# Substitutions in a nanobody designed against a Hyphomicrobiales cupin

The target was a cupin from Hyphomicrobiales, possibly a single domain of the full protein. Its site comprised several β-strands and adjoining loops, with a mixture of charged and nonpolar side chains.

Target sequence: MIDFLTFAHLADIDLGELSPKPTSFEGDQREAARDLWASEDGRVEIGVWECTPGRFTASRDNNSEICHIVSGRVSLHGADGRVQEVGPGELLVLPLGWKGEWTIHEHTRKLYVLHHKG

Starting nanobody (VHH) sequence: DVQLVESGGGLVQPGGSLRLSCAASGRTISLRPIGWFRQAPGKAREFVVAISRSGSTHDAVSLEGRFTISRDNAKNTVYLQINSLRPEDTAVYYCASTISPDYDDADDPDYMHYWGQGTLVTVSS

Structure prediction before any mutation:
Amino acid sequence: MIDFLTFAHLADIDLGELSPKPTSFEGDQREAARDLWASEDGRVEIGVWECTPGRFTASRDNNSEICHIVSGRVSLHGADGRVQEVGPGELLVLPLGWKGEWTIHEHTRKLYVLHHKG
Amino acid sequence: DVQLVESGGGLVQPGGSLRLSCAASGRTISLRPIGWFRQAPGKAREFVVAISRSGSTHDAVSLEGRFTISRDNAKNTVYLQINSLRPEDTAVYYCASTISPDYDDADDPDYMHYWGQGTLVTVSS
Repeated sequence: MIDFLTFAHLADIDLGELSPKPTSFEGDQREAARDLWASEDGRVEIGVWECTPGRFTASRDNNSEICHIVSGRVSLHGADGRVQEVGPGELLVLPLGWKGEWTIHEHTRKLYVLHHKG
Repeated sequence: DVQLVESGGGLVQPGGSLRLSCAASGRTISLRPIGWFRQAPGKAREFVVAISRSGSTHDAVSLEGRFTISRDNAKNTVYLQINSLRPEDTAVYYCASTISPDYDDADDPDYMHYWGQGTLVTVSS
């Protein structure tokens, strides 16, 4: 049977233990995440993520990412020096090929959707 | 919850080969990178070989290509093929994965979140 799925309480769902964030370069950041769903072909996945204050690098070499900030406050730093703050209720799209940095201003939780290149 | 379970360890003679398995539950194995690590008695856990989400692999240069990783999505399992075994390969072998959605590598034990229990490989001298 094909049916819909729901995931309640994204702001409060337990994401497990925080662990060191690999690409952090400021603030000794820790992160946690929980996988909620993936498409049958594995090209789309959805999860919830949280991270402590600090800064880290990120690149979308093999996927694009759609993020909804559930709580907290972040800034995105693009390659051209552009900086954009994103907060609760706001949506952010990192297209395939994007490279840059995130600043996490306060403990932040996001819903993420990854669309993986083939 | 995500679980990784290694198997296939045992006693082998020098020059032999062994295939270890890392079976995943609670997650489709191909959604995140998987790495193999090992820890010999009295030594730090060290990187052996990793496979990215896309299927690209890389290994520790000091191991001279004797360690090969592969992934079988139908069985939700990652394998470590160890060839030309030497006494110094005696160690507990672990598979591990990261939770980070923006890190497509598994070559640093400090950044792995999920670890298996380990499987012992002993190479007789």

All structures and binding outcomes were computational predictions, and none was measured experimentally. Residues were numbered sequentially along each chain, without an antibody numbering scheme. Each step made substitutions in the best binder so far, the incumbent, and was judged against it.

## Step 1: Leu31Tyr and Asp107Ser

Leu31Tyr with Asp107Ser left predicted affinity about the same. In CDR1, Leu31 had rested on target Ala38, whereas the tyrosine reached target Gly42, Arg43, His116 and Gly118. Binder Arg32 and Arg53 lost their hydrogen bonds to the target, which may have offset the new packing. Neither side chain at CDR3 position 107 made lasting contact. The starting design remained the incumbent.

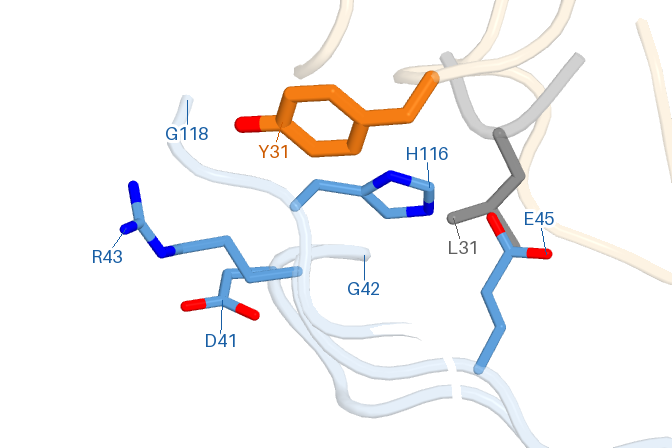
Leu31Tyr near target Gly42, Arg43 and His116, with the old binder superposed on the new pose (old side chain gray, new orange, target residues blue). Only one of the repeated predictions is pictured each time, with dashes for its possible hydrogen bonds; the description keeps to bonds found in a majority of the models.

## Step 2: Arg27Phe, Ile99Val and Asp102Ile

Combining Arg27Phe, Ile99Val and Asp102Ile gave a large predicted loss and was rejected. Binder Arg27 and Asp102 had formed salt bridges with target Asp35 and Lys21, respectively, and binder Ile99 had contacted target Ala32. The variant could not be placed reliably on the target. Removal of the charge pairs was a plausible cause, although no substitution was isolated.

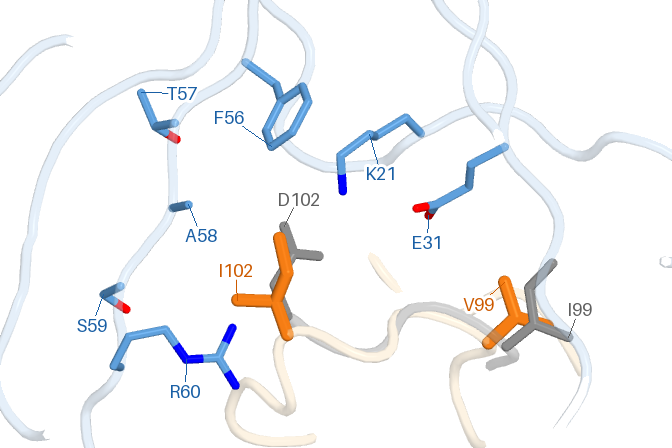
Asp102Ile and Ile99Val, shown with target Lys21, Glu31 and Phe56 through Arg60.

## Step 3: Ser100Asp and Asp110Ile

The variant carrying Ser100Asp and Asp110Ile was predicted to bind better and became the incumbent. In CDR3, Ser100 had hydrogen-bonded to target Glu31. The aspartate formed a salt bridge with target Lys21 and lay against Pro22 and Glu31, despite the latter's like charge. Binder Asp110 had only grazed target Pro20, while isoleucine settled against that nonpolar ring. Either substitution could have supplied the gain.

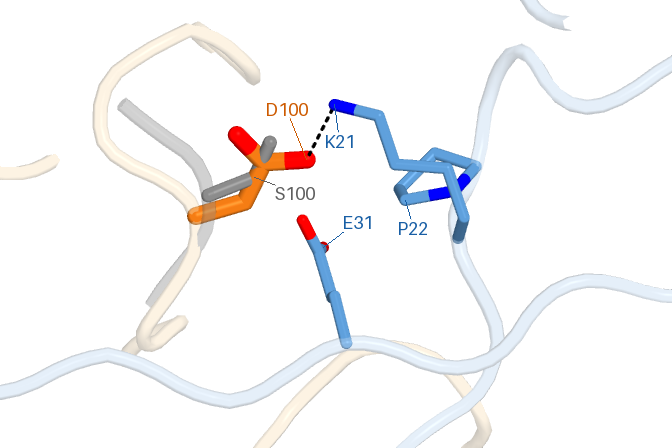
Ser100Asp beside target Lys21, Pro22 and Glu31.

## Step 4: Tyr111Lys

Tyr111Lys lowered predicted affinity and was discarded. The CDR3 tyrosine had covered target Pro20 and Pro22, but lysine retained only Pro22, and binder Ile99 lost contact with target Glu31. A slender, charged side chain probably suited the proline rings less well than a broad, largely nonpolar one.

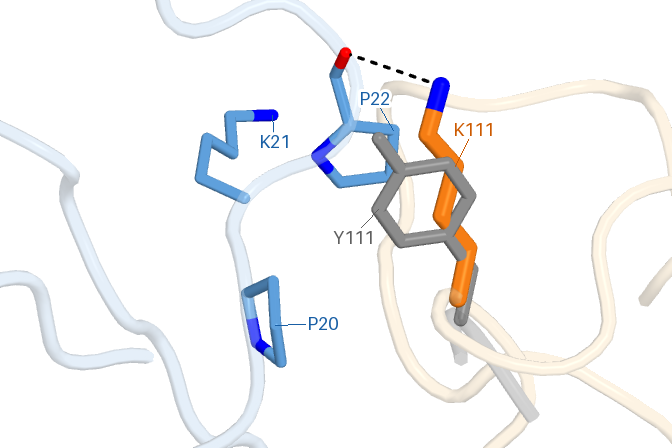
Tyr111Lys alongside target Pro20, Lys21 and Pro22.

## Step 5: Tyr103Gln and Tyr114Asp

Tyr103Gln and Tyr114Asp together made a poorer predicted binder, and neither was kept. In CDR3, Tyr103 had leaned on target Pro22, which glutamine scarcely reached. Binder Tyr114 had been marginally in contact with target Ala33, and aspartate found no stable partner. Contacts elsewhere were both gained and lost. Reduced cover of the proline may have contributed, but the substitutions were not tested separately.

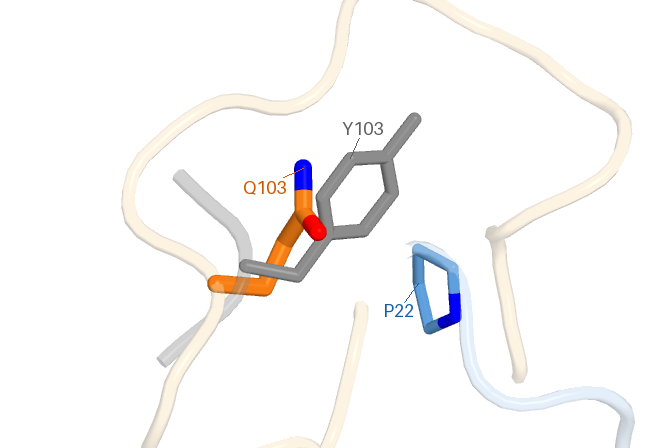
Tyr103Gln next to target Pro22.

## Step 6: Tyr103Phe

With Tyr103Phe, predicted affinity was essentially unchanged. Phenylalanine met target Pro22 as tyrosine had, suggesting that the ring made this contact and the hydroxyl added little. The incumbent kept Tyr103.

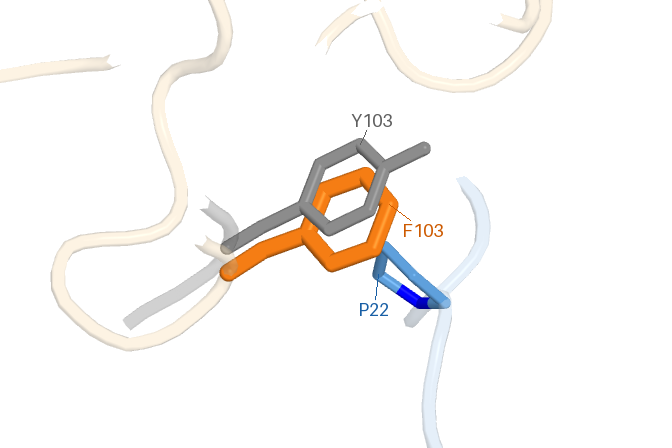
Tyr103Phe, shown with target Pro22.

## Step 7: Ile99Phe

Ile99Phe produced a predicted gain and was carried forward. The CDR3 isoleucine had contacted target Glu31 and Ala32, and phenylalanine extended that contact to Ala33. The small alanine side chains probably left room for a flat ring to lie along the strand and bury more surface.

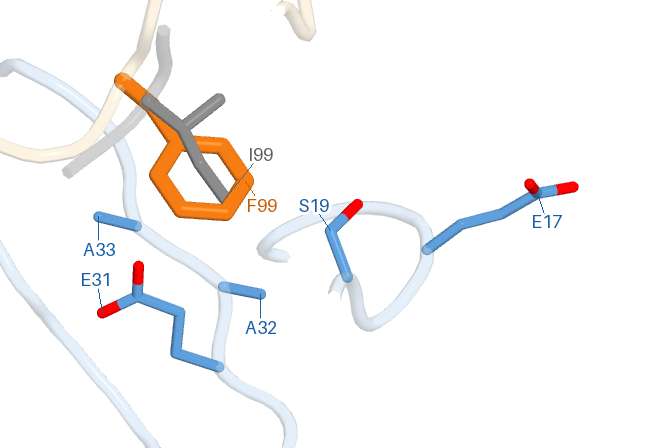
Ile99Phe with target Glu17, Ser19, Glu31, Ala32 and Ala33.

## Step 8: Leu31Phe and Pro101Trp

Pairing Leu31Phe with Pro101Trp yielded a better predicted binder, which became the incumbent. Binder Leu31 had by then lain against target Glu45, whereas phenylalanine engaged target Gly42, Arg43, His116 and Gly118. In CDR3, Pro101 had contacted target Tyr112 and Leu114; tryptophan kept Leu114 and exchanged Tyr112 for Glu45 and His116. Binder Arg27 and Thr28 also gained packing contacts. Fuller coverage around target His116 was a likely explanation, though neither ring could be credited alone.

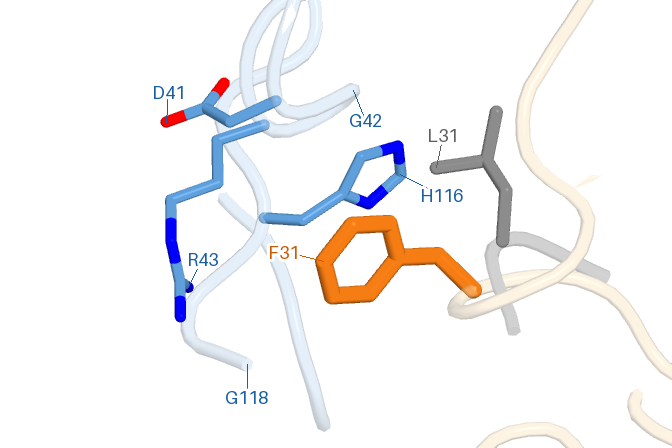
Leu31Phe near target Gly42, Arg43, His116 and Gly118, with the old binder superposed on the new pose.

## Step 9: Tyr111Lys

Made in the updated incumbent, Tyr111Lys again gave a predicted loss and was not retained. Lysine preserved the tyrosine's contact with target Pro22 but not with Pro20. No other contact change accompanied it this time, strengthening the inference that covering both prolines mattered.

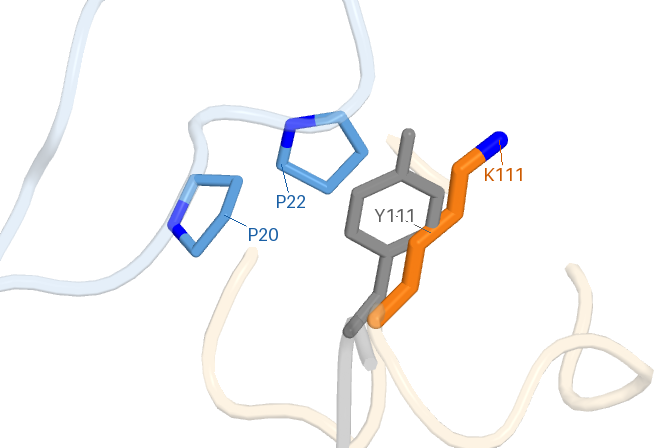
Tyr111Lys beside target Pro20 and Pro22.

## Step 10: Phe31Tyr

The Phe31Tyr variant was predicted to bind about as well as the incumbent. Tyrosine kept the ring's contacts with target Gly42, Arg43 and His116, though not Gly118. This patch appeared to accept either aromatic residue, and binder Phe31 stayed.

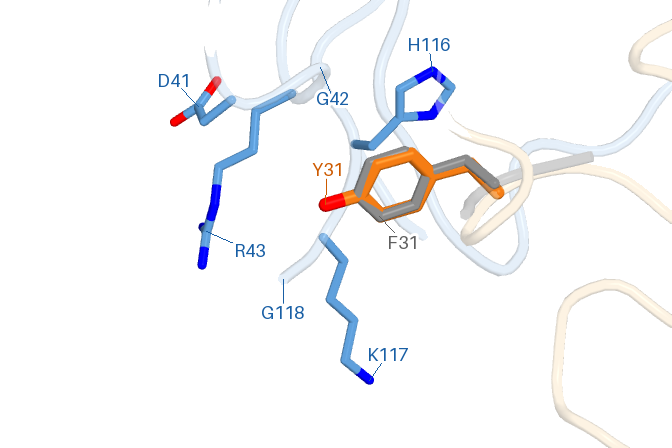
Phe31Tyr among target Asp41 through Arg43 and His116 through Gly118.

## Step 11: Phe31Thr, Asp100Lys and Tyr111Lys

Phe31Thr, Asp100Lys and Tyr111Lys made a far poorer predicted binder, which was rejected. No dependable binding pose emerged, so only the former contacts could be interpreted. The substitutions removed the rings beside target His116 and Pro20 and reversed the charge that had paired with target Lys21. Tyr111Lys had been unfavorable alone, but the share of each substitution was unresolved.

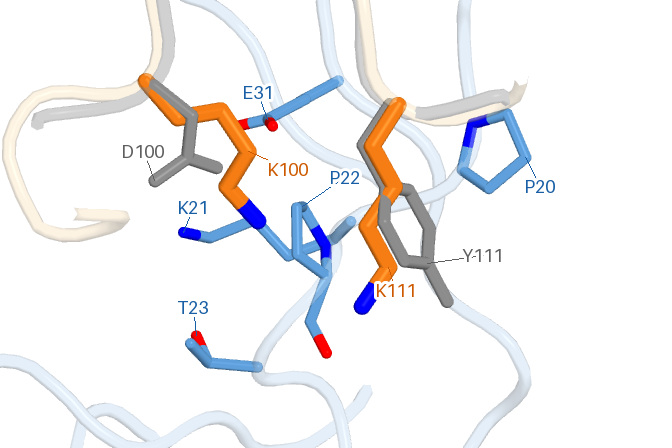
Asp100Lys and Tyr111Lys near target Pro20 through Thr23 and Glu31, with the variant superposed on the earlier design's pose.

## Step 12: Arg27Leu and Tyr111Leu

Arg27Leu with Tyr111Leu brought no appreciable predicted gain or loss, so the incumbent stood. In CDR1, Arg27 had lain against target Trp37 and Ala38; leucine held no persistent contact, and binder Thr28 parted from target Gly42. Binder Leu111, like the tyrosine, covered target Pro20 and Pro22. This suggested that nonpolar bulk could serve there without an aromatic ring.

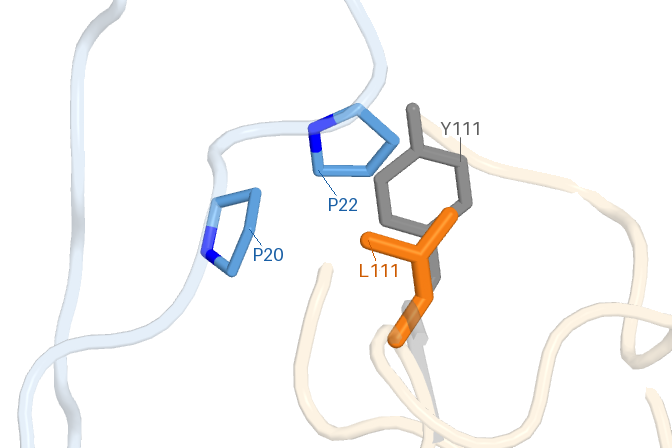
Tyr111Leu next to target Pro20 and Pro22.

## Step 13: Gly26Leu, Trp101Leu and His113Gln

After Gly26Leu, Trp101Leu and His113Gln, predicted affinity was higher, and all were adopted. Binder Leu101 kept the tryptophan's contacts with target Leu114 and His116 but not Glu45. Both before and after, CDR1 position 26 lacked a stable partner and CDR3 position 113 only brushed target Ser19.

Elsewhere, binder Arg27 shifted from target Ala38 to Asp41, binder Thr28 met target Glu45, and binder Asp102 met target Thr23. Binder Arg32 lost its salt bridge to target Asp35. The smaller Leu101 may have let the loops resettle, but the contacts did not clearly explain the gain.

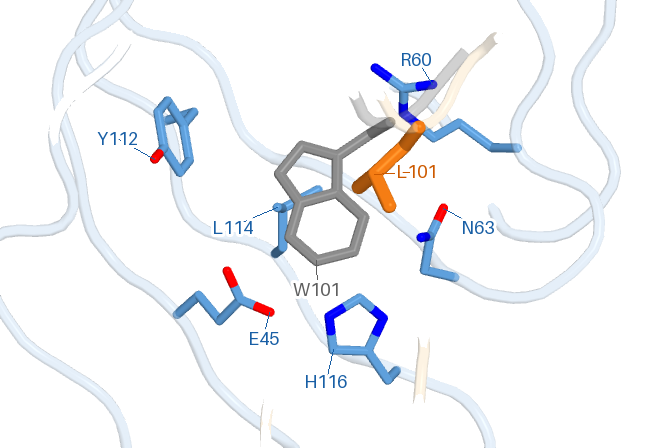
Trp101Leu with target Glu45, Arg60, Tyr112, Leu114 and His116.

## Step 14: Leu101Lys and Tyr103Phe

Leu101Lys and Tyr103Phe gave a comparable predicted binder and were not carried forward. Lysine kept the leucine's contact with target Leu114, gave up His116 and formed a salt bridge with Glu45. Binder Phe103 stayed on target Pro22, and binder Arg32 regained its bridge to target Asp35. The added charge pairs may only have balanced the lost packing and the cost of desolvating lysine.

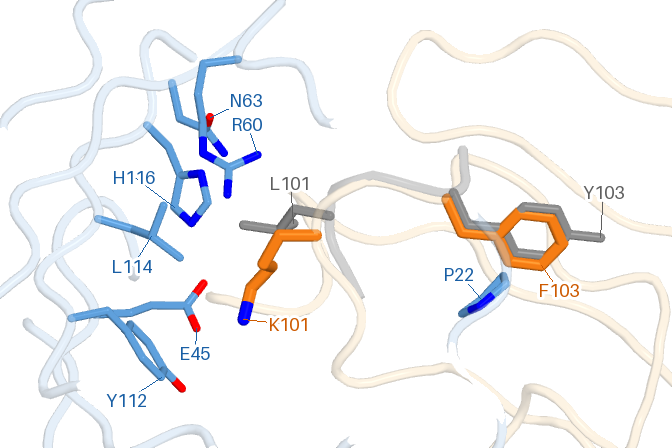
Leu101Lys and Tyr103Phe, shown with target Pro22, Glu45, Leu114 and His116.

## Step 15: Arg27Leu

With Arg27Leu alone, the nanobody was predicted to bind worse, so arginine was retained. It had rested against target Asp41, whereas leucine made no lasting contact. Binder Thr28 lost target Glu45, binder Leu101 traded target His116 for Arg60, and binder Tyr114 gained a hydrogen bond to target Asp35. The same substitution had been tolerated alongside Tyr111Leu in step 12, so arginine perhaps mattered more once it lay beside the acidic Asp41.

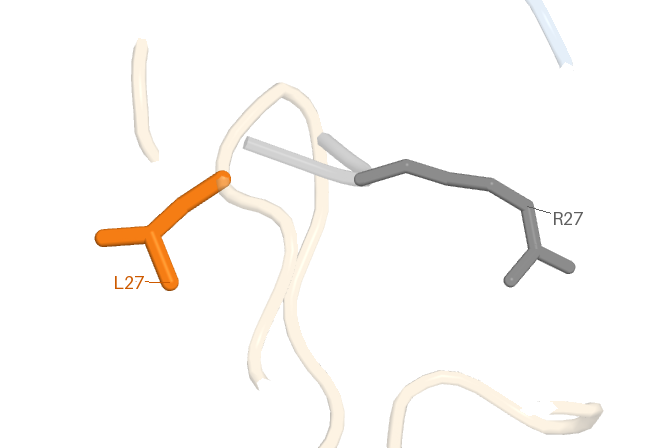
Arg27Leu, with the old binder superposed on the new pose and no target residue near enough to be drawn.

## Step 16: Asp100Phe and Tyr111Asn

Asp100Phe with Tyr111Asn sharply lowered predicted affinity and was discarded. Binder Asp100 had been salt-bridged to target Lys21, and binder Tyr111 had covered the flanking prolines. The variant's placement was too uncertain to assign contacts. Phenylalanine offered no charge and asparagine little nonpolar surface, so the pair probably undermined both ways of holding this target loop.

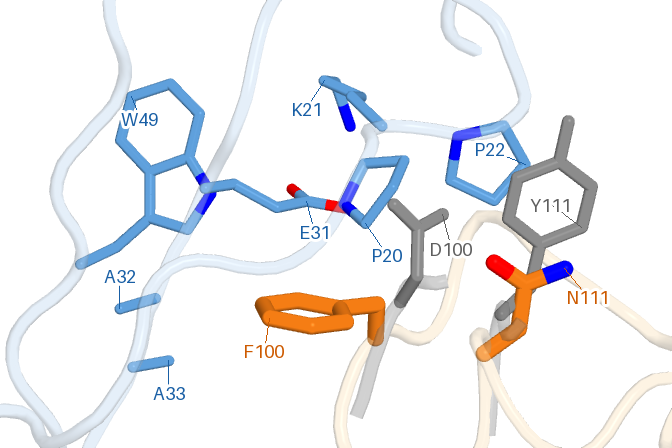
Asp100Phe and Tyr111Asn with target Pro20 through Pro22, Glu31 through Ala33, and Trp49.

## Step 17: Arg27Tyr

Arg27Tyr resulted in a predicted loss, leaving the incumbent in place. Tyrosine did not replace the arginine's contact with target Asp41. As in step 15, binder Thr28 lost target Glu45 and binder Leu101 exchanged target His116 for Arg60. The similar results with aliphatic and aromatic replacements suggested that a long, cationic side chain helped position CDR1.

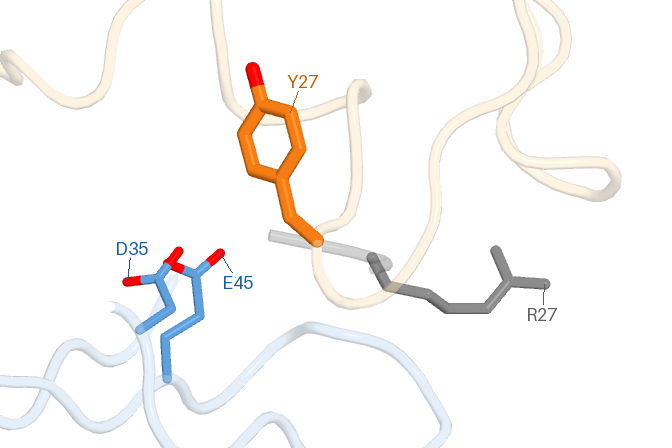
Arg27Tyr near target Asp35 and Glu45, with the old binder superposed on the new pose.

## The final design

The best design was the incumbent from step 13, which had a confidently modelled interface and was predicted to bind far better than the starting nanobody. It carried Gly26Leu, Leu31Phe, Ile99Phe, Ser100Asp, Pro101Leu, Asp110Ile and His113Gln.

Final sequence: DVQLVESGGGLVQPGGSLRLSCAASLRTISFRPIGWFRQAPGKAREFVVAISRSGSTHDAVSLEGRFTISRDNAKNTVYLQINSLRPEDTAVYYCASTFDLDYDDADDPIYMQYWGQGTLVTVSS

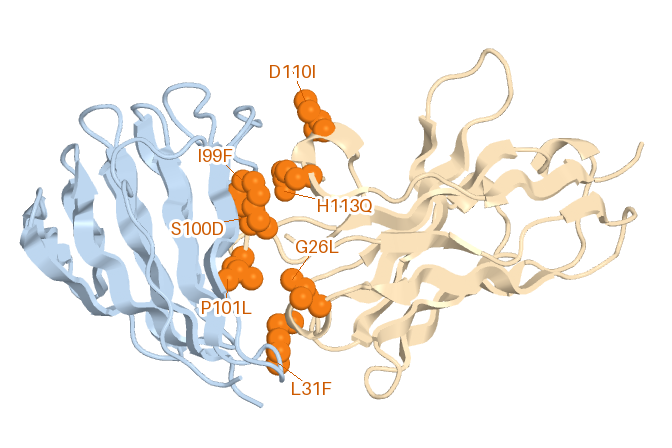
The final complex, with the target pale blue, the binder pale orange and side chains that differ from the start as orange spheres.

## What the predictions favored

The predictions favored a CDR3 that met target Lys21 with acidic side chains and the neighboring prolines with nonpolar ones. Binder Asp100 and Asp102 both paired with that lysine, and Asp102 also bridged to target Arg60. Target Pro20 and Pro22 were best covered by an aromatic ring at binder position 103 and tyrosine or, apparently, leucine at 111. Phenylalanine at binder position 99, along target Glu31 to Ala33, gave the only predicted gain traced to a single substitution.

Around target His116, the favored arrangement placed phenylalanine or tyrosine at binder position 31 and leucine at 101, where lysine was also tolerated. Binder Arg32 paired with target Glu45, and arginine was preferred at binder position 27 once it lay against target Asp41.

The predictions disfavored lysine at binder position 111 and, in the final background, leucine or tyrosine at 27. They also argued against exchanging binder Tyr103 and Tyr114 together for smaller polar residues. The largest predicted losses all involved removing binder Asp100 or Asp102, although always alongside other substitutions.